The target was a Fur family transcriptional regulator from Dyadobacter sp. 50-39. The site was centred on a helix in which aromatic side chains lay beside very small residues, with neighbouring strands and a loop forming one edge. The binder was a nanobody (VHH) of 116 residues. All structures and changes in binding described here were computed, and none was observed experimentally.

Target sequence: MIQMIPTEISRTPVNAAQSVLVGKLRAYCHANNLRRHPKREMIVETLQSLAQGATADHLWELIYQRGPKISFAGLYYSLNWLIAAGFVEKQGQGKQMTVYRARL

Starting nanobody sequence: QVQLQESGGGLVQAGGSLRLSCVASGRSISDDVVVWFRQAPGKERKFVAAISTVGTLYAESVKGRFTISRDNAKNTVHLQMNSLKPEDTAVYYCHSYDPSTESDYWGKGTQVTVSS

Folding the sequences together gives this model.
């Protein structure tokens, strides 16, 4: 049984459906005649909630717990797509730990 | 029919090296995301390294010791494993993801055993 709290989330008006970054992603897809990508929306929403970002492993674990199954390869592809589209940035290259953050 | 075949596993002493290969047949994997995973006995399958058209990514436990590379002419991805440790003992799996179809392909795995 999934505990949904669609109307009882006490917050400044940000949730999955109302996330600013998810809204921008949907507008971007609409403007470019791209279909909606719920898994990419979940990635940006998750990263938006993480002030310090996450490694790909950590992000994969967080998303895996939430429901929709995404392979690690699919996550990595989506992160690179989101970077190219301007929604995500990465830090640390070469021998440094790679951390992904939402680009607001 | 798409097939992935891993090779290059075996028994090696700590500090040694092995080179794994993942050869694909049935389609080109040059535009795929290819990932090496490993699974130790009784443990969950863990990410090791990934390669795509835009770069590489490594698990922190293997950074600086392992190098993933691709030879598109041979439809092959390699994992060069140096400075091996007993903790690297696992079955290593090759996984290829086709972003155009969102299809996943798995190899059968190759055993790597690192003795102390």

Residues were numbered sequentially along each chain, without an antibody numbering scheme. In the starting model, nanobody Val35, Phe37, Phe47 and Leu57 gathered around target Phe72, while Val33, Ala50, Leu57 and the backbone of Gly55 met target Tyr76. From CDR3, Tyr97 and Pro99 lay against target Tyr77, and framework residues Glu60 and Lys63 reached the target loop from Lys95 to Met97. This design was the initial lead, and each round made one substitution in the current lead, the best nanobody up to that point.

In round 1, the model indicated that p.Tyr97His likely diminished binding greatly. The CDR3 tyrosine had rested on target Ala73, Gly74 and Tyr77, whereas the histidine variant could not be placed reliably on the target. Small residues leave a helix surface open to a broad ring, and the smaller, more polar imidazole may have covered it poorly.

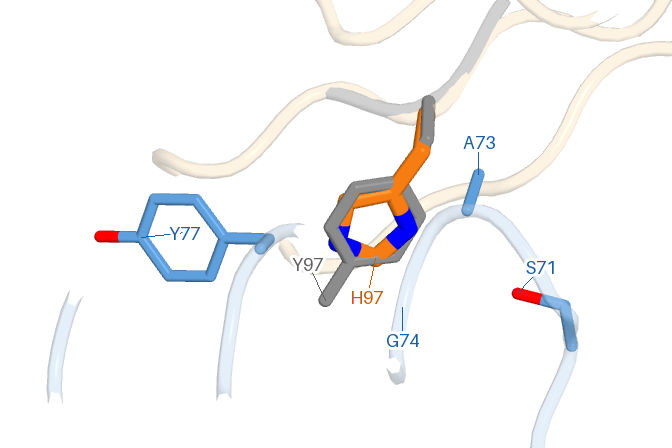
Close-up of p.Tyr97His, with the old side chain in gray, the new one in orange, and target Ser71, Ala73, Gly74 and Tyr77 in blue. In every panel, a dashed line is a polar contact in that particular model; the text goes by what most predictions agree on, which may be fewer bonds.

Swapping in p.Leu57Ile in round 2 was predicted to leave the nanobody a much weaker binder. Leu57, in CDR2, had bridged target Phe72, Tyr76 and Thr98, and with isoleucine no dependable complex emerged. The two side chains share size and hydrophobicity but branch at different carbons, which suggested that shape mattered here.

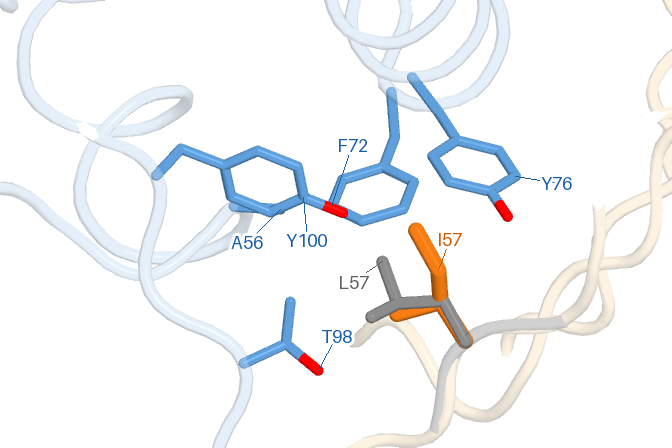
The p.Leu57Ile variant overlaid on the lead's pose, near target Phe72, Tyr76 and Thr98.

The computed consequence of p.Leu57Tyr in round 3 was greatly weakened binding. Leucine's contacts with target Phe72, Tyr76 and Thr98 gave way to an uncertain binding mode. Although the surroundings were aromatic, a long, rigid ring may not have fitted a space that suited leucine.

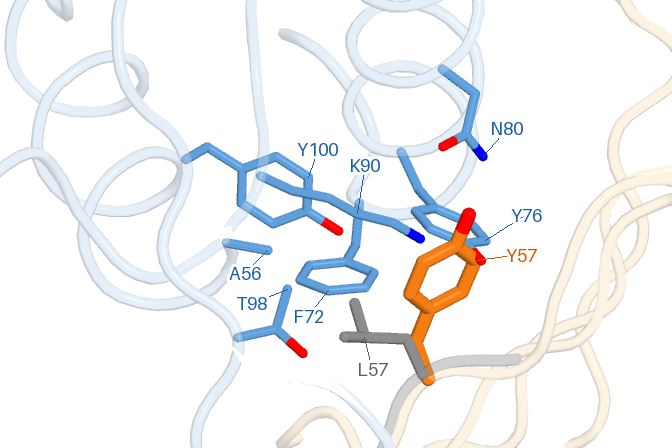
The p.Leu57Tyr variant superimposed on the lead's pose, with target Phe72, Tyr76, Lys90 and Thr98.

According to the model, p.Asp32Gly in round 4 likely reduced binding sharply. Asp32, in CDR1, had made no persistent contact with the target, so direct contacts did not explain why the variant lacked a reliable placement. Glycine may have loosened the loop that presented the adjacent Val33.

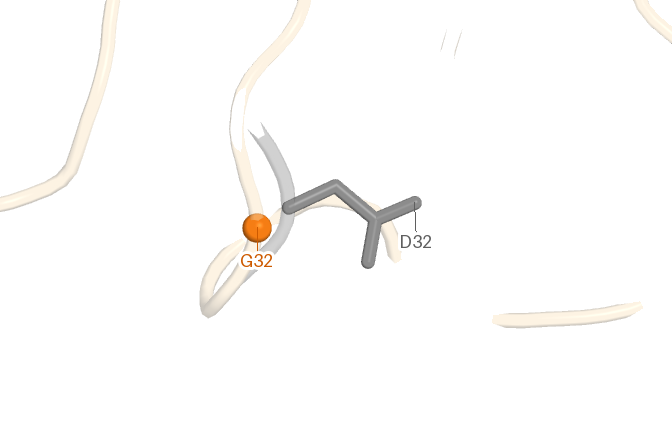
The p.Asp32Gly variant overlaid on the lead's pose, with no target residue near enough to be drawn.

Introducing p.Leu57Lys in round 5 was expected to yield a far weaker binder. Where leucine had nestled among target Phe72, Tyr76 and Thr98, lysine gave no well-defined arrangement. A flexible chain ending in a charge was probably a poor replacement for a compact hydrocarbon between these rings.

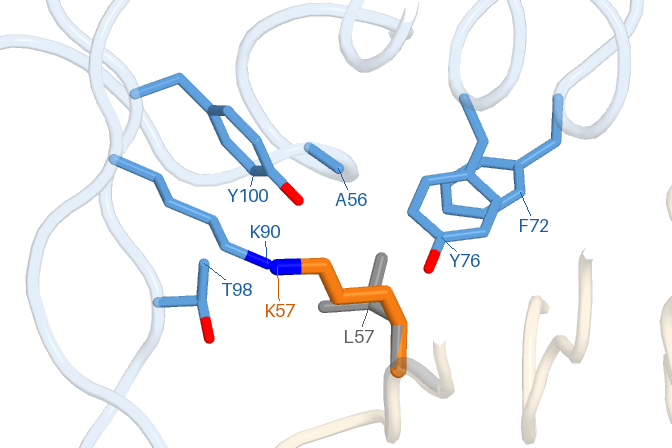
The p.Leu57Lys variant set onto the lead's pose, beside target Phe72, Tyr76, Lys90 and Thr98.

In round 6, the predicted result of p.Val35Ile was a large loss of binding. Val35, in CDR1, had sat against target Phe72 and Ala73, and the isoleucine variant found no convincing position. The substitution added only one methylene group, suggesting that there was little spare room against this part of the helix.

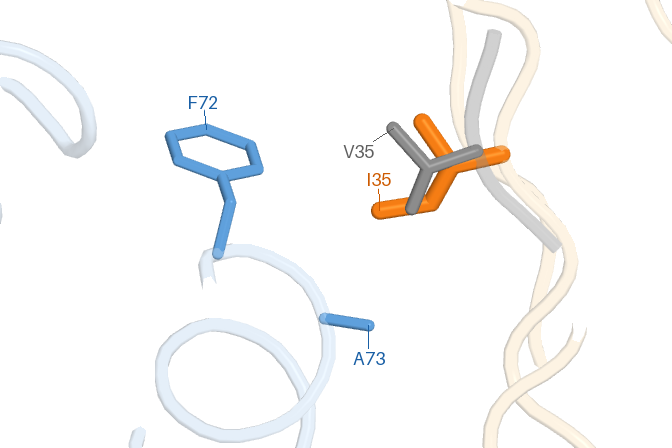
Close-up of p.Val35Ile with target Phe72 and Ala73.

The model suggested that p.Ser52Asn, in round 7, likely diminished binding. Ser52, in CDR2, had only grazed target Tyr76 and Asn80. Asparagine leaned on target Tyr76, and nanobody Lys63 gained a hydrogen bond to the backbone of target Gly94. The new amide itself formed no hydrogen bond with the target, so it may have been partly shielded from water without compensation.

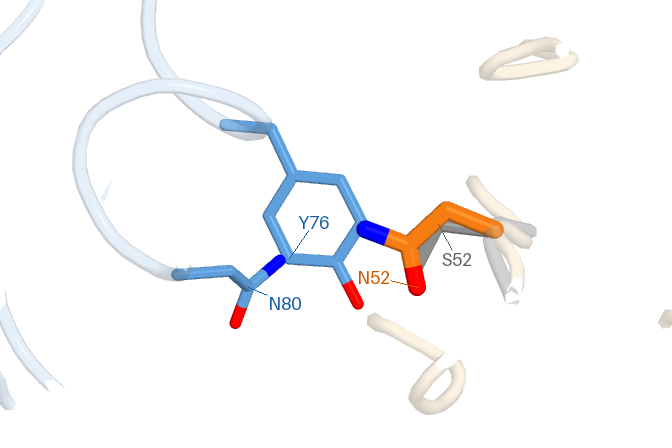
Close-up of p.Ser52Asn with target Tyr76 and Asn80.

Swapping in p.Tyr97Pro in round 8 left a much weaker binder in the model. The ring that had covered target Ala73, Gly74 and Tyr77 was removed, and the complex became uncertain. Proline could hardly span the same surface, and its constrained backbone may also have reshaped CDR3.

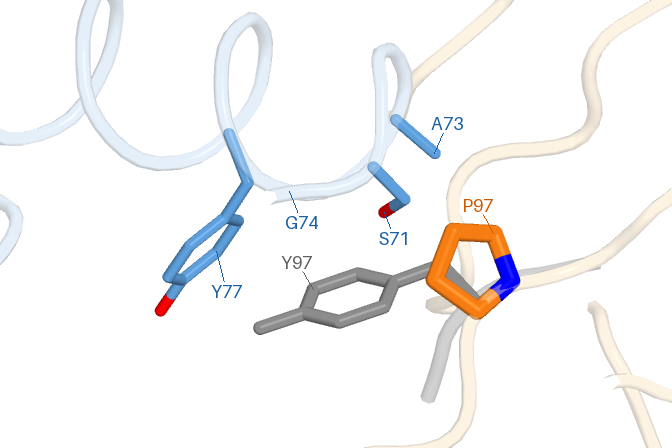
The p.Tyr97Pro variant overlaid on the lead's pose, facing target Ser71, Ala73, Gly74 and Tyr77.

The modelled consequence of p.Ser52Thr in round 9 was severely weakened binding. Serine's glancing contacts with target Tyr76 and Asn80 offered little explanation, and the threonine variant had no trustworthy bound structure to inspect. Branching next to the backbone may have crowded CDR2 without extending the reach of the hydroxyl.

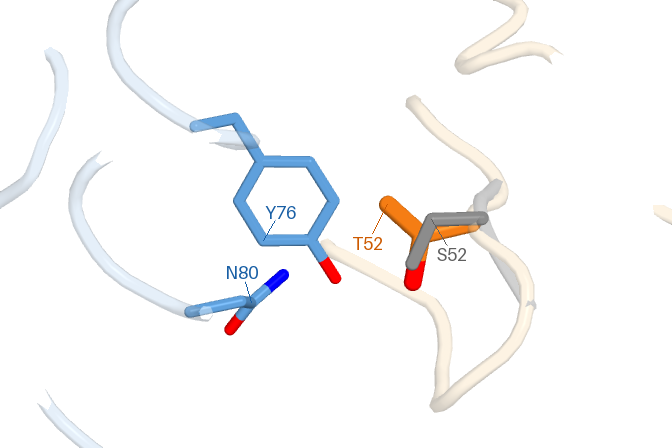
The p.Ser52Thr variant superimposed on the lead's pose, near target Tyr76 and Asn80.

In round 10, p.Leu57Val likely lowered binding greatly, judging from the model. The leucine had touched target Phe72, Tyr76 and Thr98 together, while the valine variant could not be positioned with confidence. Valine is shorter and, like isoleucine, branches at the beta carbon, so it probably failed to fill the same space.

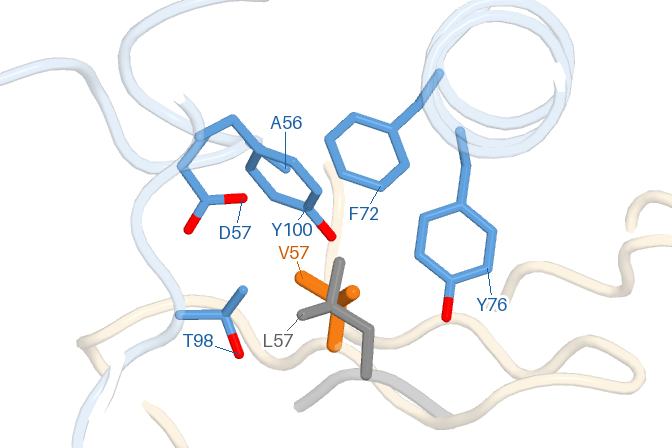
Close-up of p.Leu57Val among target Ala56, Asp57, Phe72, Tyr76, Thr98 and Tyr100.

Introducing p.Val35Tyr in round 11 was predicted to make the nanobody a far weaker binder. Valine's contacts with target Phe72 and Ala73 had no reliable counterpart in the variant. As with isoleucine at this position, the result was consistent with a tight space that could not take a larger side chain.

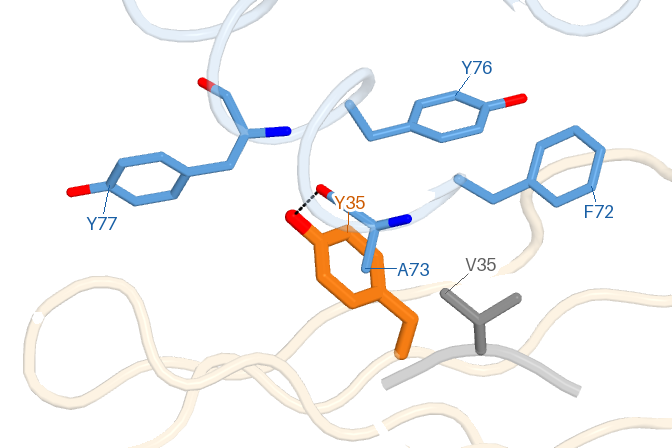
Close-up of p.Val35Tyr with target Phe72, Ala73, Tyr76 and Tyr77.

In round 12, the computed effect of p.Val54Leu was weakened binding. Both valine and leucine at this CDR2 position lay against target Asn80, so the contacts did not account for the difference. Extra hydrocarbon presumably had little to offer a polar amide.

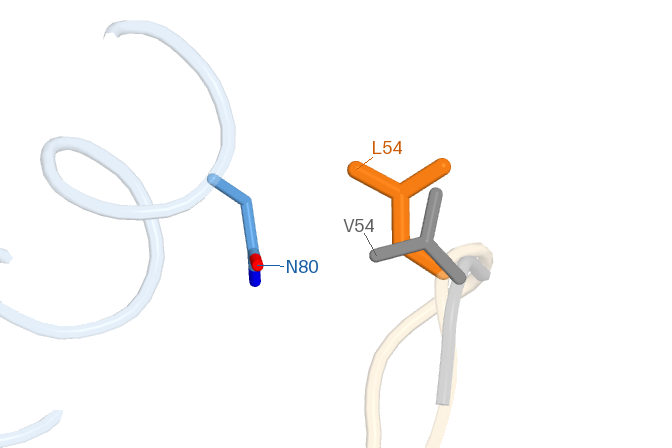
Close-up of p.Val54Leu beside target Asn80.

By the model's account, p.Leu57Asp in round 13 likely diminished binding severely. Aspartate retained the contact with target Tyr76 but lost those with Phe72 and Thr98. Nanobody Asp104 gained a hydrogen bond to target Ser71, which evidently did not make up the loss. The short carboxylate probably left the aromatic patch underfilled and was costly to withdraw from water.

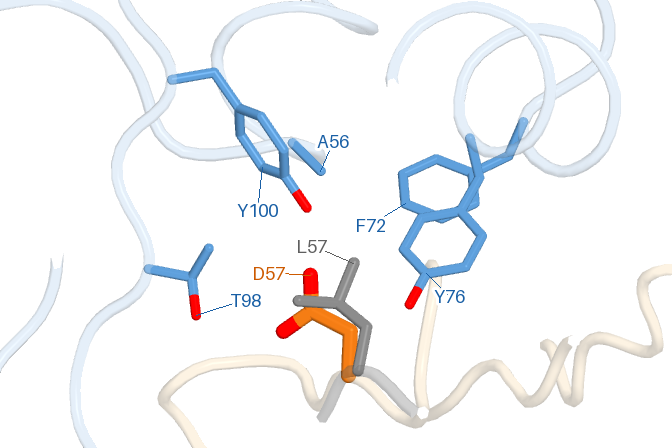
Close-up of p.Leu57Asp with target Ala56, Phe72, Tyr76, Thr98 and Tyr100.

Swapping in p.Ala50Thr in round 14 was expected to leave a much weaker binder. The methyl group of Ala50, in CDR2, had abutted target Tyr76, and no credible complex was obtained with threonine. A bulkier, partly polar side chain may have kept the target ring from settling against the nanobody.

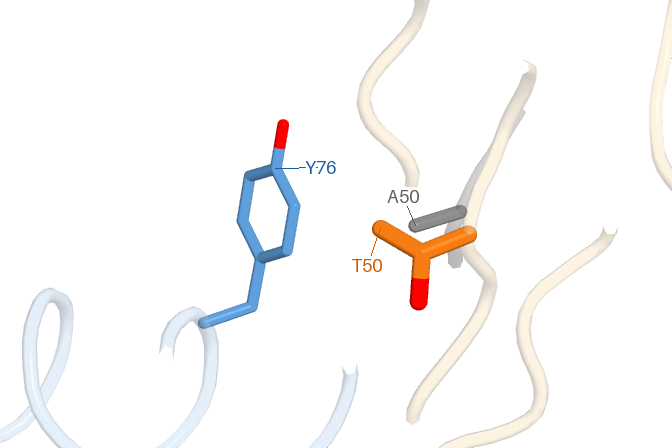
Close-up of p.Ala50Thr next to target Tyr76.

The predicted consequence of p.Leu57His in round 15 was greatly weakened binding. Replacing the leucine that joined target Phe72, Tyr76 and Thr98 left the binding mode unresolved. Histidine is flat and polar, and together with the other substitutions here it implied a need for both the shape and the hydrophobicity of leucine.

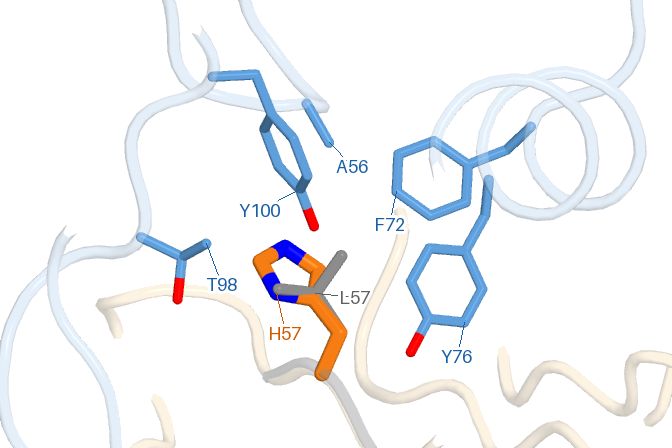
The p.Leu57His variant set onto the lead's pose, near target Phe72, Tyr76 and Thr98.

In round 16, the model indicated that p.Glu102Ile likely reduced binding sharply. Glu102, in CDR3, had only brushed target Arg35, and the isoleucine variant could not be placed reliably. A loose attraction between opposite charges may have been lost, although so marginal a contact did not explain the size of the effect.

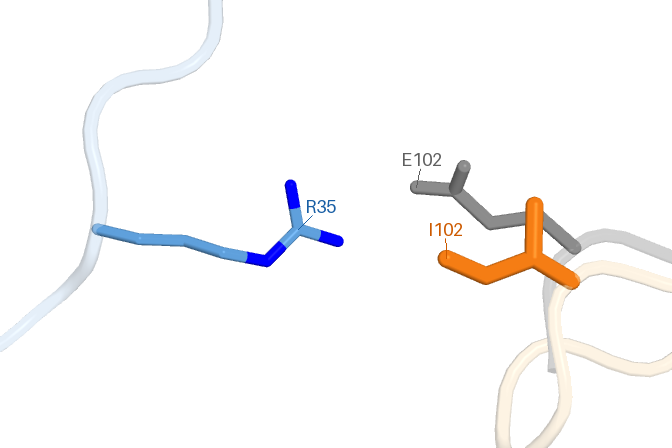
The p.Glu102Ile variant overlaid on the lead's pose, with target Arg35.

Introducing p.Ser52Gln in round 17 was predicted to make the nanobody a stronger binder. Whereas serine had scarcely reached target Tyr76 and Asn80, glutamine lay against Tyr77 and formed a hydrogen bond with Asn80. Elsewhere, nanobody Phe37 met target Trp60, and nanobody Lys63 and Asp104 gained hydrogen bonds to target Thr98 and Ser71, respectively. Being longer than serine, threonine or asparagine, glutamine probably carried its polar group just far enough to find a partner. This variant became the current lead.

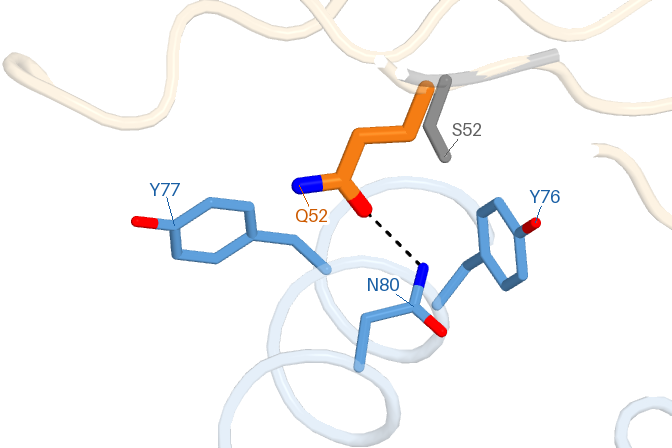
Close-up of p.Ser52Gln with target Tyr76, Tyr77 and Asn80.

In round 18, the computed consequence of adding p.Val33Leu to the Gln52 lead was a large loss of binding. Val33, in CDR1, had rested on target Ala73 and Tyr77, and the leucine variant had no dependable bound arrangement. The longer side chain may have held the nanobody away from the helix. Valine was retained.

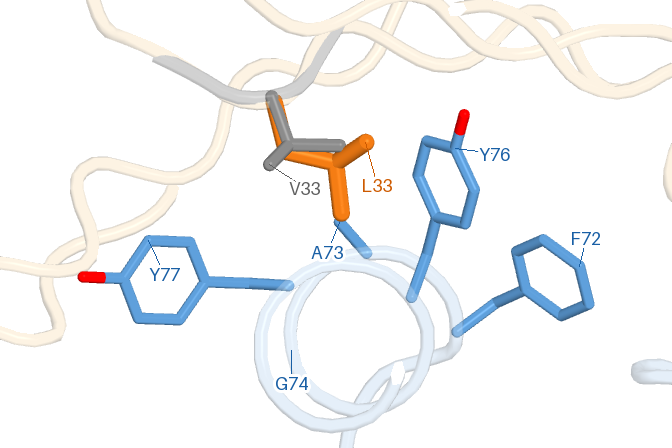
The p.Val33Leu variant superimposed on the lead's pose, facing target Phe72, Ala73, Gly74, Tyr76 and Tyr77.

According to the model, p.Gly55Asp in round 19 likely enhanced binding over the current lead. Gly55, in CDR2, had offered only a backbone hydrogen bond to target Tyr76. Aspartate kept that bond, added a side-chain hydrogen bond to the same tyrosine and formed a salt bridge with target Lys90, although nanobody Val54 lost its contact with target Asn80. Unlike aspartate at position 57, this carboxylate replaced no hydrophobic side chain and met both a donor and an opposite charge, which plausibly explained the gain. The substitution was kept.

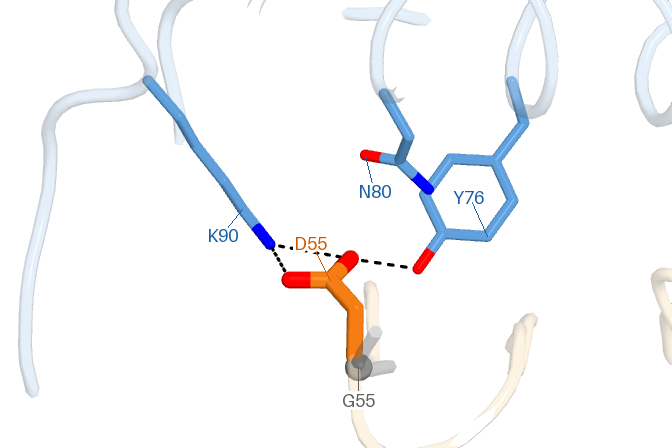
Close-up of p.Gly55Asp with target Tyr76, Asn80 and Lys90.

The best design overall carried p.Ser52Gln and p.Gly55Asp. It was predicted to bind far better than the starting nanobody, and its interface was modelled with confidence. The original contacts around target Phe72, Tyr76 and Tyr77 persisted alongside those of the two new side chains. In addition, the backbone of nanobody Thr56 formed hydrogen bonds with target Tyr76 and Lys90, and nanobody Phe47 touched target Asp57.

Final nanobody sequence: QVQLQESGGGLVQAGGSLRLSCVASGRSISDDVVVWFRQAPGKERKFVAAIQTVDTLYAESVKGRFTISRDNAKNTVHLQMNSLKPEDTAVYYCHSYDPSTESDYWGKGTQVTVSS

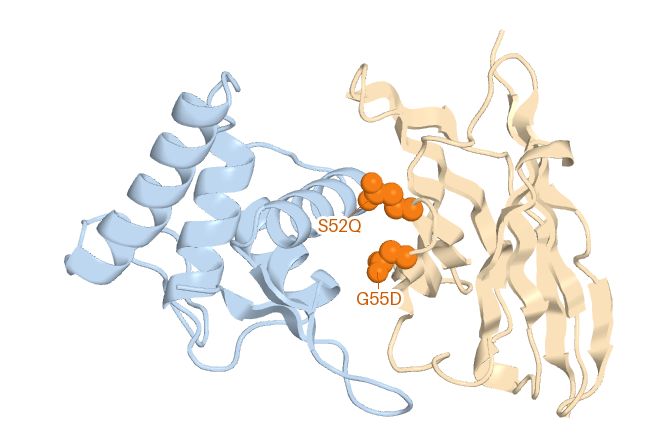
The whole final complex, with the target in pale blue, the nanobody in pale orange, and the side chains introduced by p.Ser52Gln and p.Gly55Asp as orange spheres.

Taken together, the predictions favoured a closely fitted hydrophobic centre over the target helix. On the nanobody, this meant leucine at position 57 to bridge target Phe72, Tyr76 and Thr98, tyrosine at 97 to cover target Ala73, Gly74 and Tyr77, and the small side chains of Val33, Val35 and Ala50 where the surfaces came close. Framework Phe37 and Phe47 completed the patch around target Phe72 but were not varied. At the rim, the predictions favoured polar side chains able to reach a specific partner: glutamine at 52 for target Asn80, and aspartate at 55 for target Tyr76 and Lys90.

The predictions argued against enlarging nanobody positions 33, 35, 50 or 54, altering the shape or polarity of Leu57, shrinking Tyr97, or placing asparagine or threonine at 52. They also favoured retaining nanobody Asp32 and Glu102 despite their scant contact with the target. The preferred binder thus kept its snug nonpolar centre intact and surrounded it with well-matched hydrogen bonds and a complementary charge.